# Nanobody design against an HPt domain-containing protein from Rhodobacterales

Target: MSGLQLSSSALIRLRAGFLRVHVERHDRMEEILAAARAGEASSDDLSEAQTILHRIAGAAGSLGLAPLGDAARETELVFIAVLEDGQGEVQECITALDWFLGLSLDYCDAA

Starting nanobody (both chains are numbered sequentially): DVQLQASGGGSVQAGGSLRLSCVASQNVINFPLLGWYRQVPGSQRERVALIFSGYIDYAGSVEGRFTISRDNAKNSIYLQMNNLKPEDSAVYYCRAIRGSAYWGQGTQVTVSS

Modelled complex:
Amino acid sequence: MSGLQLSSSALIRLRAGFLRVHVERHDRMEEILAAARAGEASSDDLSEAQTILHRIAGAAGSLGLAPLGDAARETELVFIAVLEDGQGEVQECITALDWFLGLSLDYCDAA
Amino acid sequence: DVQLQASGGGSVQAGGSLRLSCVASQNVINFPLLGWYRQVPGSQRERVALIFSGYIDYAGSVEGRFTISRDNAKNSIYLQMNNLKPEDSAVYYCRAIRGSAYWGQGTQVTVSS
Repeated sequence: MSGLQLSSSALIRLRAGFLRVHVERHDRMEEILAAARAGEASSDDLSEAQTILHRIAGAAGSLGLAPLGDAARETELVFIAVLEDGQGEVQECITALDWFLGLSLDYCDAA
Repeated sequence: DVQLQASGGGSVQAGGSLRLSCVASQNVINFPLLGWYRQVPGSQRERVALIFSGYIDYAGSVEGRFTISRDNAKNSIYLQMNNLKPEDSAVYYCRAIRGSAYWGQGTQVTVSS
């Protein structure tokens, strides 16, 4: 997509598609948060949440959803430290994800 | 690399108060997550308080007695500890996270009965 300008209708369609998927991403991350609080989240569950956060962080800004993208990036930076570097605790992910999902909920009804 | 300098520890009688400070070598606004942990010899470090973009999470054993805060202008985070108990005696460490995780030097808190 380097060097191309999206039309207004293409941008609107991409944003709408993103927001439809966002509800599913939000709900899945709520399930992961609940499992993590119960001490039952697998490393695969946490890696899935990290992957979702990475995708939101990479896409939301260009779709006019910068606050969501910025929040996802901040949350992702905690997951990287815990999962990739092995330098953190799962509670750090829980704290960050709980905050993120509070903000994320505002985008689940933005249809 | 990030350096974190913790201070404010000391000895105090039960029921007393202390305020811990941690100064960062970079702006604390750059860290999504900041916090305090503590460790008693022979045990693992345990969470005391975390702050993430204004969201605060306390360990149950300190909730209502301890307050975490930050001052972005001073590149500092604080832990105000009130109504201290002997079981709060530990080395306290500050914590910062942004893609990697960093520990401060410890500061000793000793609470006598």

All structures and outcomes here are computed predictions, untested by experiment.

## 1. Y55K/G99S

Q: Would you expect Y55K/G99S to loosen the binder's hold?

A: No, the predicted hold tightens, and this candidate becomes the template, the design to beat. In CDR2, Lys55 keeps tyrosine's contacts with target Thr95 and Trp99 but trades a hydrogen bond to Asp98 for a salt bridge. CDR3 Ser99 retains glycine's backbone bond to target Leu77. Charge pairing may explain the gain, though neither substitution is isolated.

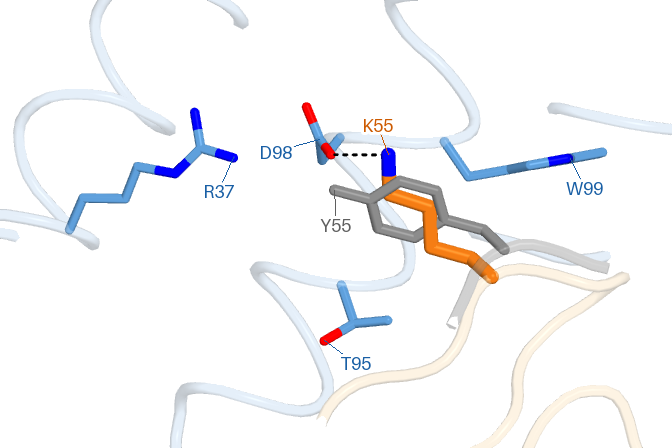
Y55K beside target Thr95, Asp98 and Trp99, with the old side chain gray, the new orange and target residues blue. Each close-up shows one of several predicted models, with close polar atoms joined by dashes; the discussion ignores those that don't recur across predictions.

## 2. L50V/A101G

Q: Should L50V/A101G bind worse than the template?

A: Yes, far worse in the prediction, with no reliable placement. In the template, CDR2 Leu50 rests against target Gln91 and Glu92, while CDR3 Ala101 only grazes Ala81 and Asp85. Valine may be too short to replace leucine.

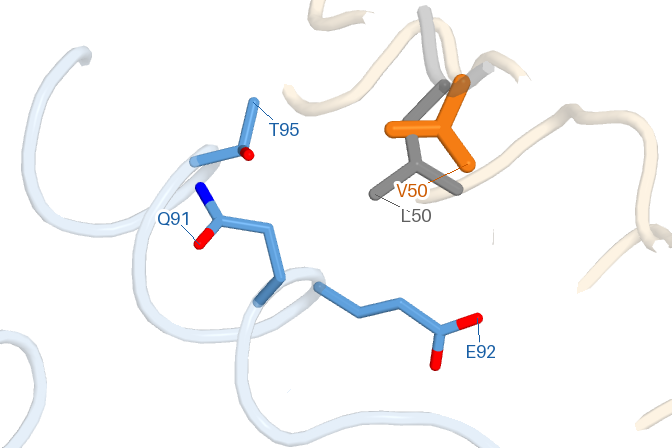
L50V overlaid on the earlier pose, near target Gln91, Glu92 and Thr95.

## 3. L50Y

Q: Could L50Y boost affinity?

A: No, predicted affinity falls sharply, and the binding position becomes uncertain. A bulky aromatic ring may not fit where leucine meets target Gln91 and Glu92.

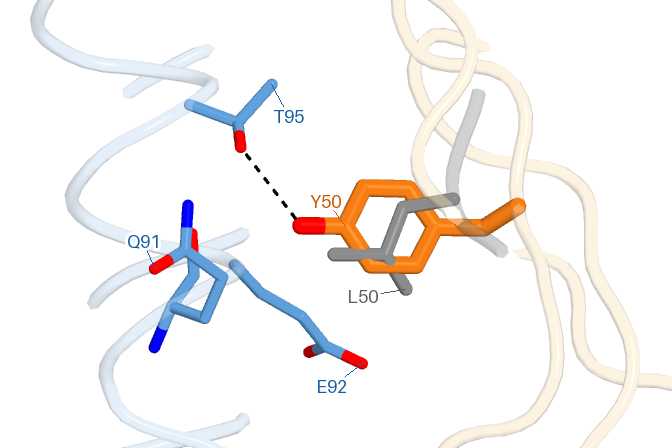
L50Y near target Gln91, Glu92 and Thr95.

## 4. S53R

Q: Is the S53R candidate a better binder than the template?

A: Yes, it is predicted to be better and becomes the template. CDR2 Ser53 contacts only target Trp99; arginine keeps that contact and reaches Glu74 for a salt bridge. This apparently outweighs losing binder Ser99's backbone bond to target Leu77.

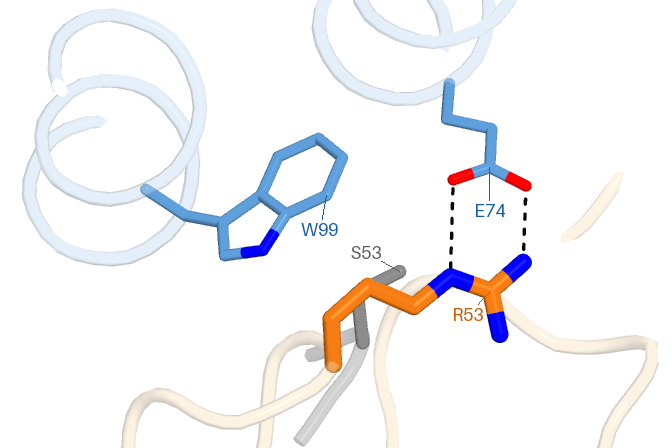
S53R with target Glu74 and Trp99.

## 5. F52I/K55R/S99G

Q: Does F52I/K55R/S99G affect binding?

A: It seems to: predicted binding weakens greatly, leaving no trustworthy pose. The template's CDR2 Phe52 nestles among target Glu74, Val78, Thr95, Ala96 and Trp99. Arg55 preserves the charge and Ser99 had little contact to lose, so removing the ring is the likeliest cause.

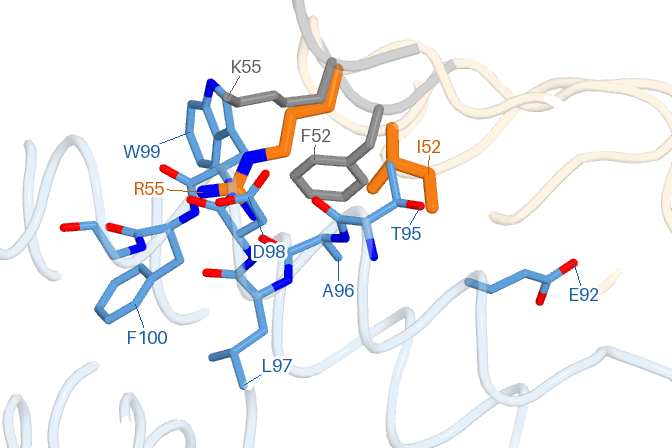
F52I/K55R overlaid on the earlier pose, near target Thr95, Ala96, Asp98 and Trp99.

## 6. K55F/I97M

Q: Would you expect K55F/I97M to weaken the hold?

A: Yes, the modelled hold is much looser. Phe55 touches target Thr95 and Asp98 but forfeits the salt bridge and Trp99 contact. CDR3 Met97 meets target Val78 and Ala81 as isoleucine does. The lost charge may matter, as may the framework's lost contacts with target Glu89.

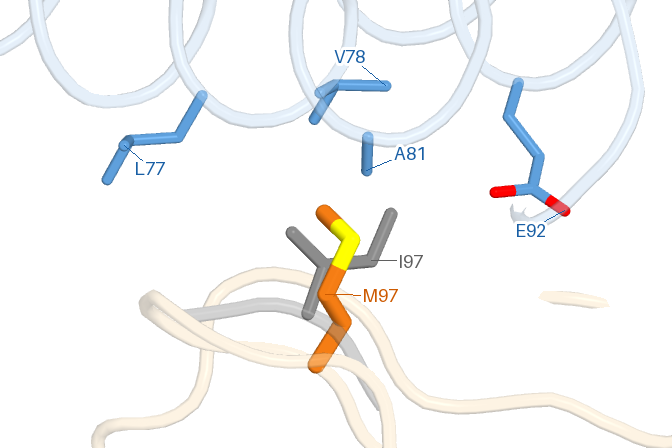
I97M near target Leu77, Val78 and Ala81.

## 7. L33P/F52L/D57S

Q: Should L33P/F52L/D57S bind less well than the template?

A: Yes, it is expected to bind far worse, and no dependable pose emerges. Three contact points change together: CDR1 Leu33 against target Val78 and Glu92, the Phe52 ring, and CDR2 Asp57, hydrogen-bonded to target Gln91. Proline could also distort the backbone.

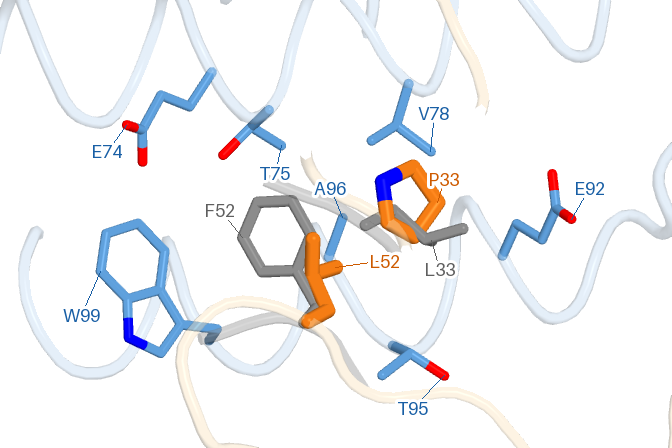
F52L/L33P overlaid on the earlier pose, near target Val78, Glu92 and Trp99.

## 8. D57S

Q: Could D57S alone strengthen binding?

A: No, it reduces predicted binding. Serine still hydrogen-bonds to target Gln91 but no longer lies snugly against it, suggesting that aspartate's size or charge also counts.

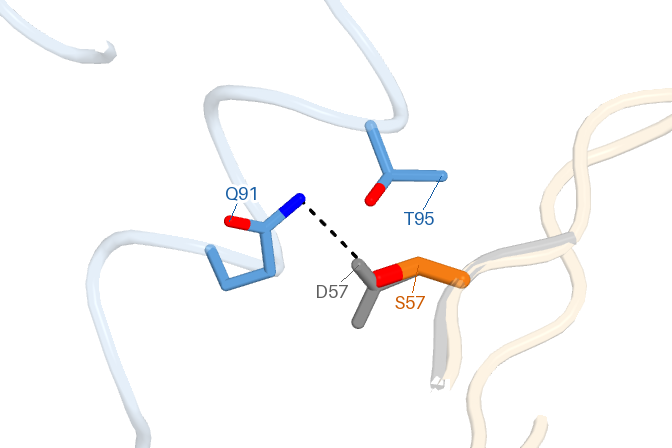
D57S near target Gln91 and Thr95.

## 9. K55H/I97F/A101W

Q: Does K55H/I97F/A101W make a better binder?

A: No, a much poorer one by prediction. His55 replaces the salt bridge to target Asp98 with a hydrogen bond. Phe97 adds contact with target Leu77, and Trp101 leans on Ala81, Gln87 and Glu92. Yet binder Leu33 loses target Val78, and binder Tyr37 loses target Glu89, so the added bulk may displace its neighbours.

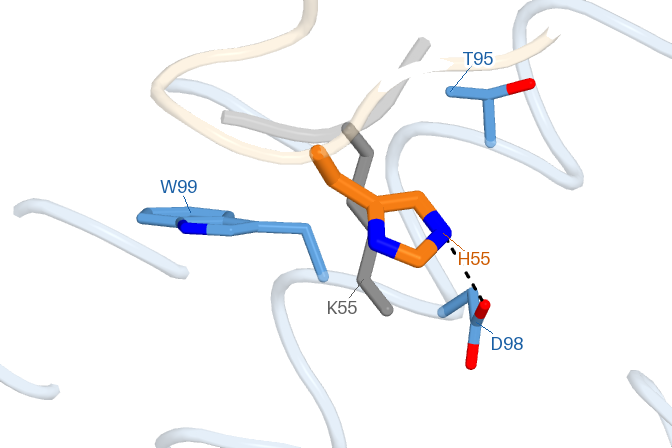
K55H with target Thr95, Asp98 and Trp99.

## 10. G54D

Q: Does G54D change how well the binder binds?

A: It doesn't appear to: predicted binding stays level, and the template stands. Glycine and aspartate alike only brush target Trp99 from this CDR2 position.

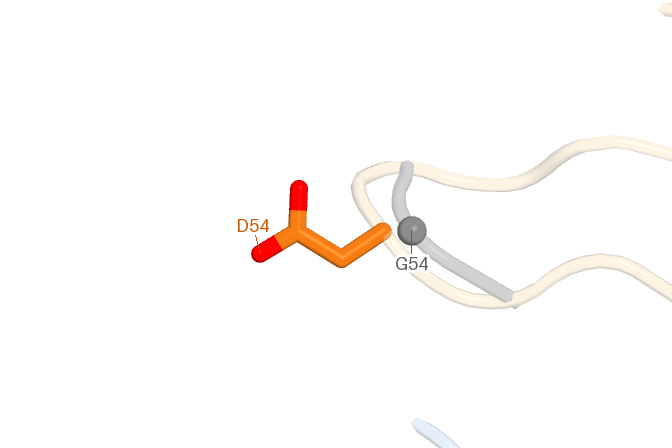
G54D, with no target residue close enough to draw.

## 11. R53A

Q: Would you expect R53A to loosen the hold?

A: Yes, the computed hold loosens greatly. Alanine still touches target Trp99 but cannot pair with Glu74, and binder Lys55 fits less closely against target Asp98. This supports the value of arginine's reach and charge.

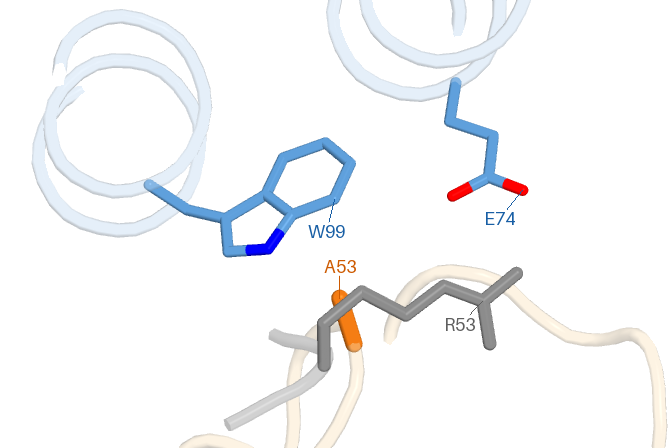
R53A with target Glu74 and Trp99.

## 12. P32G/L33A

Q: Should P32G/L33A bind worse than the template?

A: Yes, it is predicted to bind worse. In CDR1, Gly32 gives up proline's contact with target Glu74, and Ala33 scarcely reaches Val78 and Glu92. Binder Arg95 also loses its salt bridge to target Asp85. The original side chains probably both fill space and support CDR3.

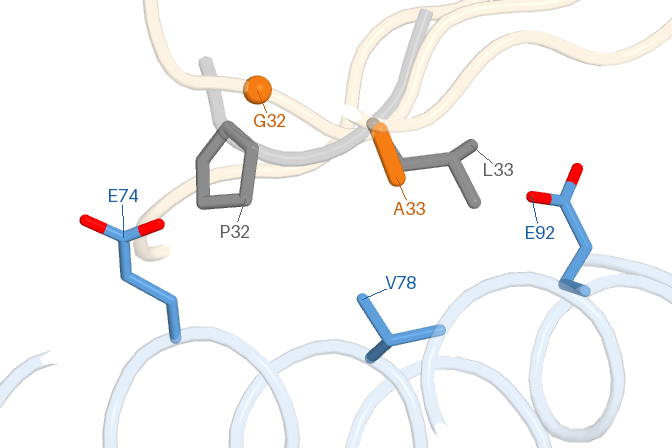
P32G/L33A near target Glu74, Val78 and Glu92.

## 13. R53V/R98S

Q: Could R53V/R98S raise affinity?

A: No, expected affinity drops steeply. Val53 keeps the contact with target Trp99 but loses the Glu74 salt bridge, and binder Asp57's bond to target Gln91 disappears. CDR3 position 98 merely skims target Leu77 either way, making position 53 the likelier cause.

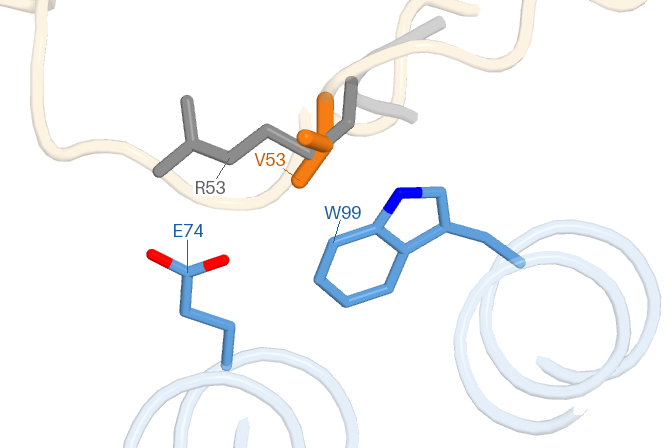
R53V with target Glu74 and Trp99.

## 14. G54D/I97V/A101G

Q: Is G54D/I97V/A101G a better binder than the template?

A: Yes, it is modelled as better and becomes the template. Asp54 now hydrogen-bonds to target Trp99. Val97 keeps target Val78 but releases Ala81, Gly101 remains peripheral, and binder Ser99 regains its backbone bond to target Leu77. Since G54D alone changes little, smaller CDR3 side chains may help the loop settle. Tolerance of Gly101 here also casts suspicion on L50V in candidate 2.

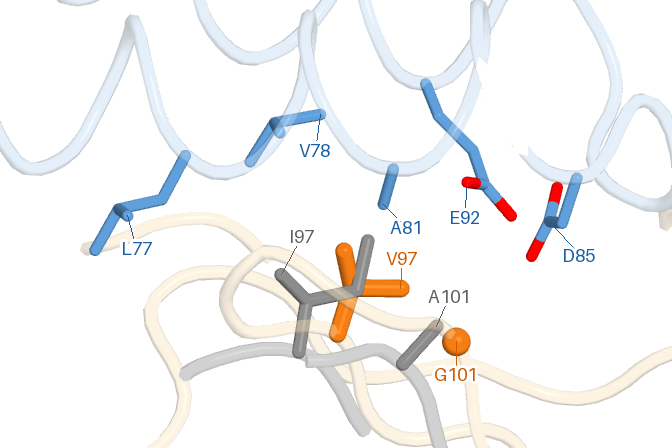
I97V/A101G near target Leu77, Val78, Ala81 and Asp85.

## 15. F52L/R53I

Q: Does F52L/R53I affect binding?

A: It seems to: computed binding is far weaker. Leu52 keeps target Ala96 and Trp99 and gains Thr95, but loses Glu74, Thr75 and Val78. Ile53 touches target Glu74 without a charge to pair with it. Framework bonds to target Glu89 vanish too, so several losses may contribute.

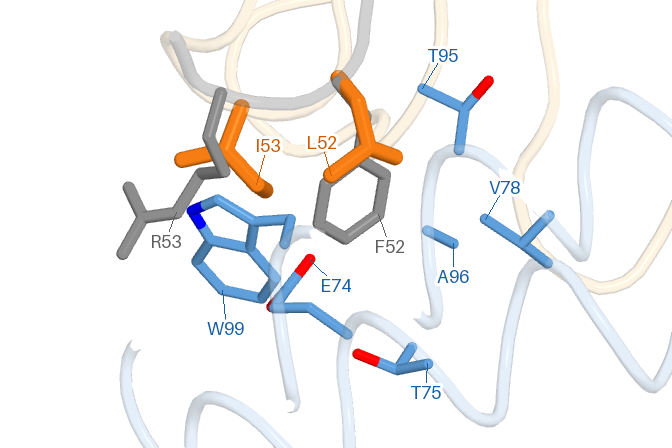
F52L/R53I near target Glu74, Thr75, Val78 and Trp99.

## 16. D54P/D57T

Q: Would you expect D54P/D57T to loosen the hold?

A: Yes, the predicted hold is far looser. Pro54 sits against target Trp99 without aspartate's hydrogen bond. Thr57 loses target Gln91 and only grazes Thr95, while framework bonds to target Glu89 break. Either substitution could be responsible.

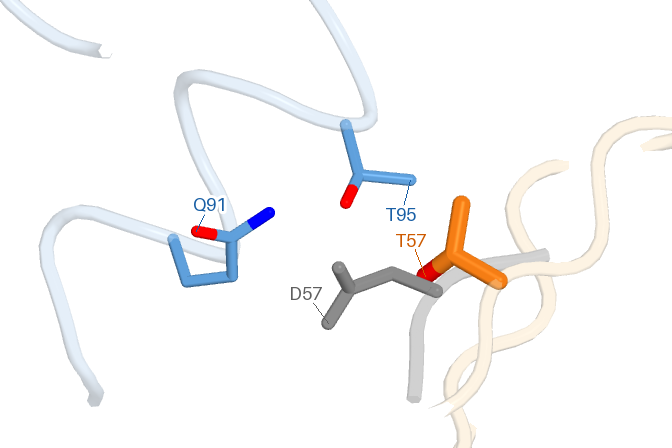
D57T near target Gln91 and Thr95.

## What the predictions favor

The best design is candidate 14, carrying S53R/G54D/Y55K/I97V/G99S/A101G. It has a confidently modelled interface and is predicted to bind far better than the starting nanobody.

Final sequence: DVQLQASGGGSVQAGGSLRLSCVASQNVINFPLLGWYRQVPGSQRERVALIFRDKIDYAGSVEGRFTISRDNAKNSIYLQMNNLKPEDSAVYYCRAVRSSGYWGQGTQVTVSS

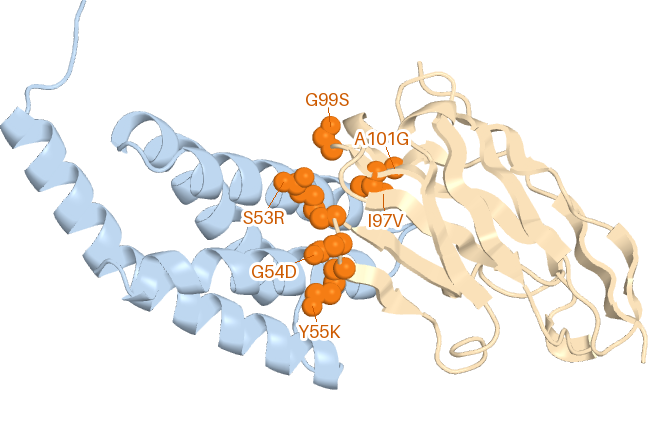
The final complex, with the target pale blue, the binder pale orange and changed side chains as orange spheres.

The predictions favor an aromatic core flanked by long, positive side chains. Binder Phe52 fills the patch around target Val78, Ala96 and Trp99, while binder Arg53 and Lys55 pair with target Glu74 and Asp98. Arg53 has the clearest support, since positions 52 and 55 change only alongside others.

They also favor keeping Pro32, Leu33 and Leu50 for close packing, and Asp57 for bonding to target Gln91. Framework Tyr37 and Arg47 hold target Glu89, and binder Arg95 pairs with target Asp85 and Glu92. Small side chains at binder positions 97 and 101 appear suitable, in combination with Asp54.

Avoid removing the positive charges at binder positions 53 and 55, replacing Phe52 with an aliphatic residue, resizing Leu50, trimming the CDR1 contacts, swapping Asp57 for a small neutral residue or crowding CDR3 with large rings.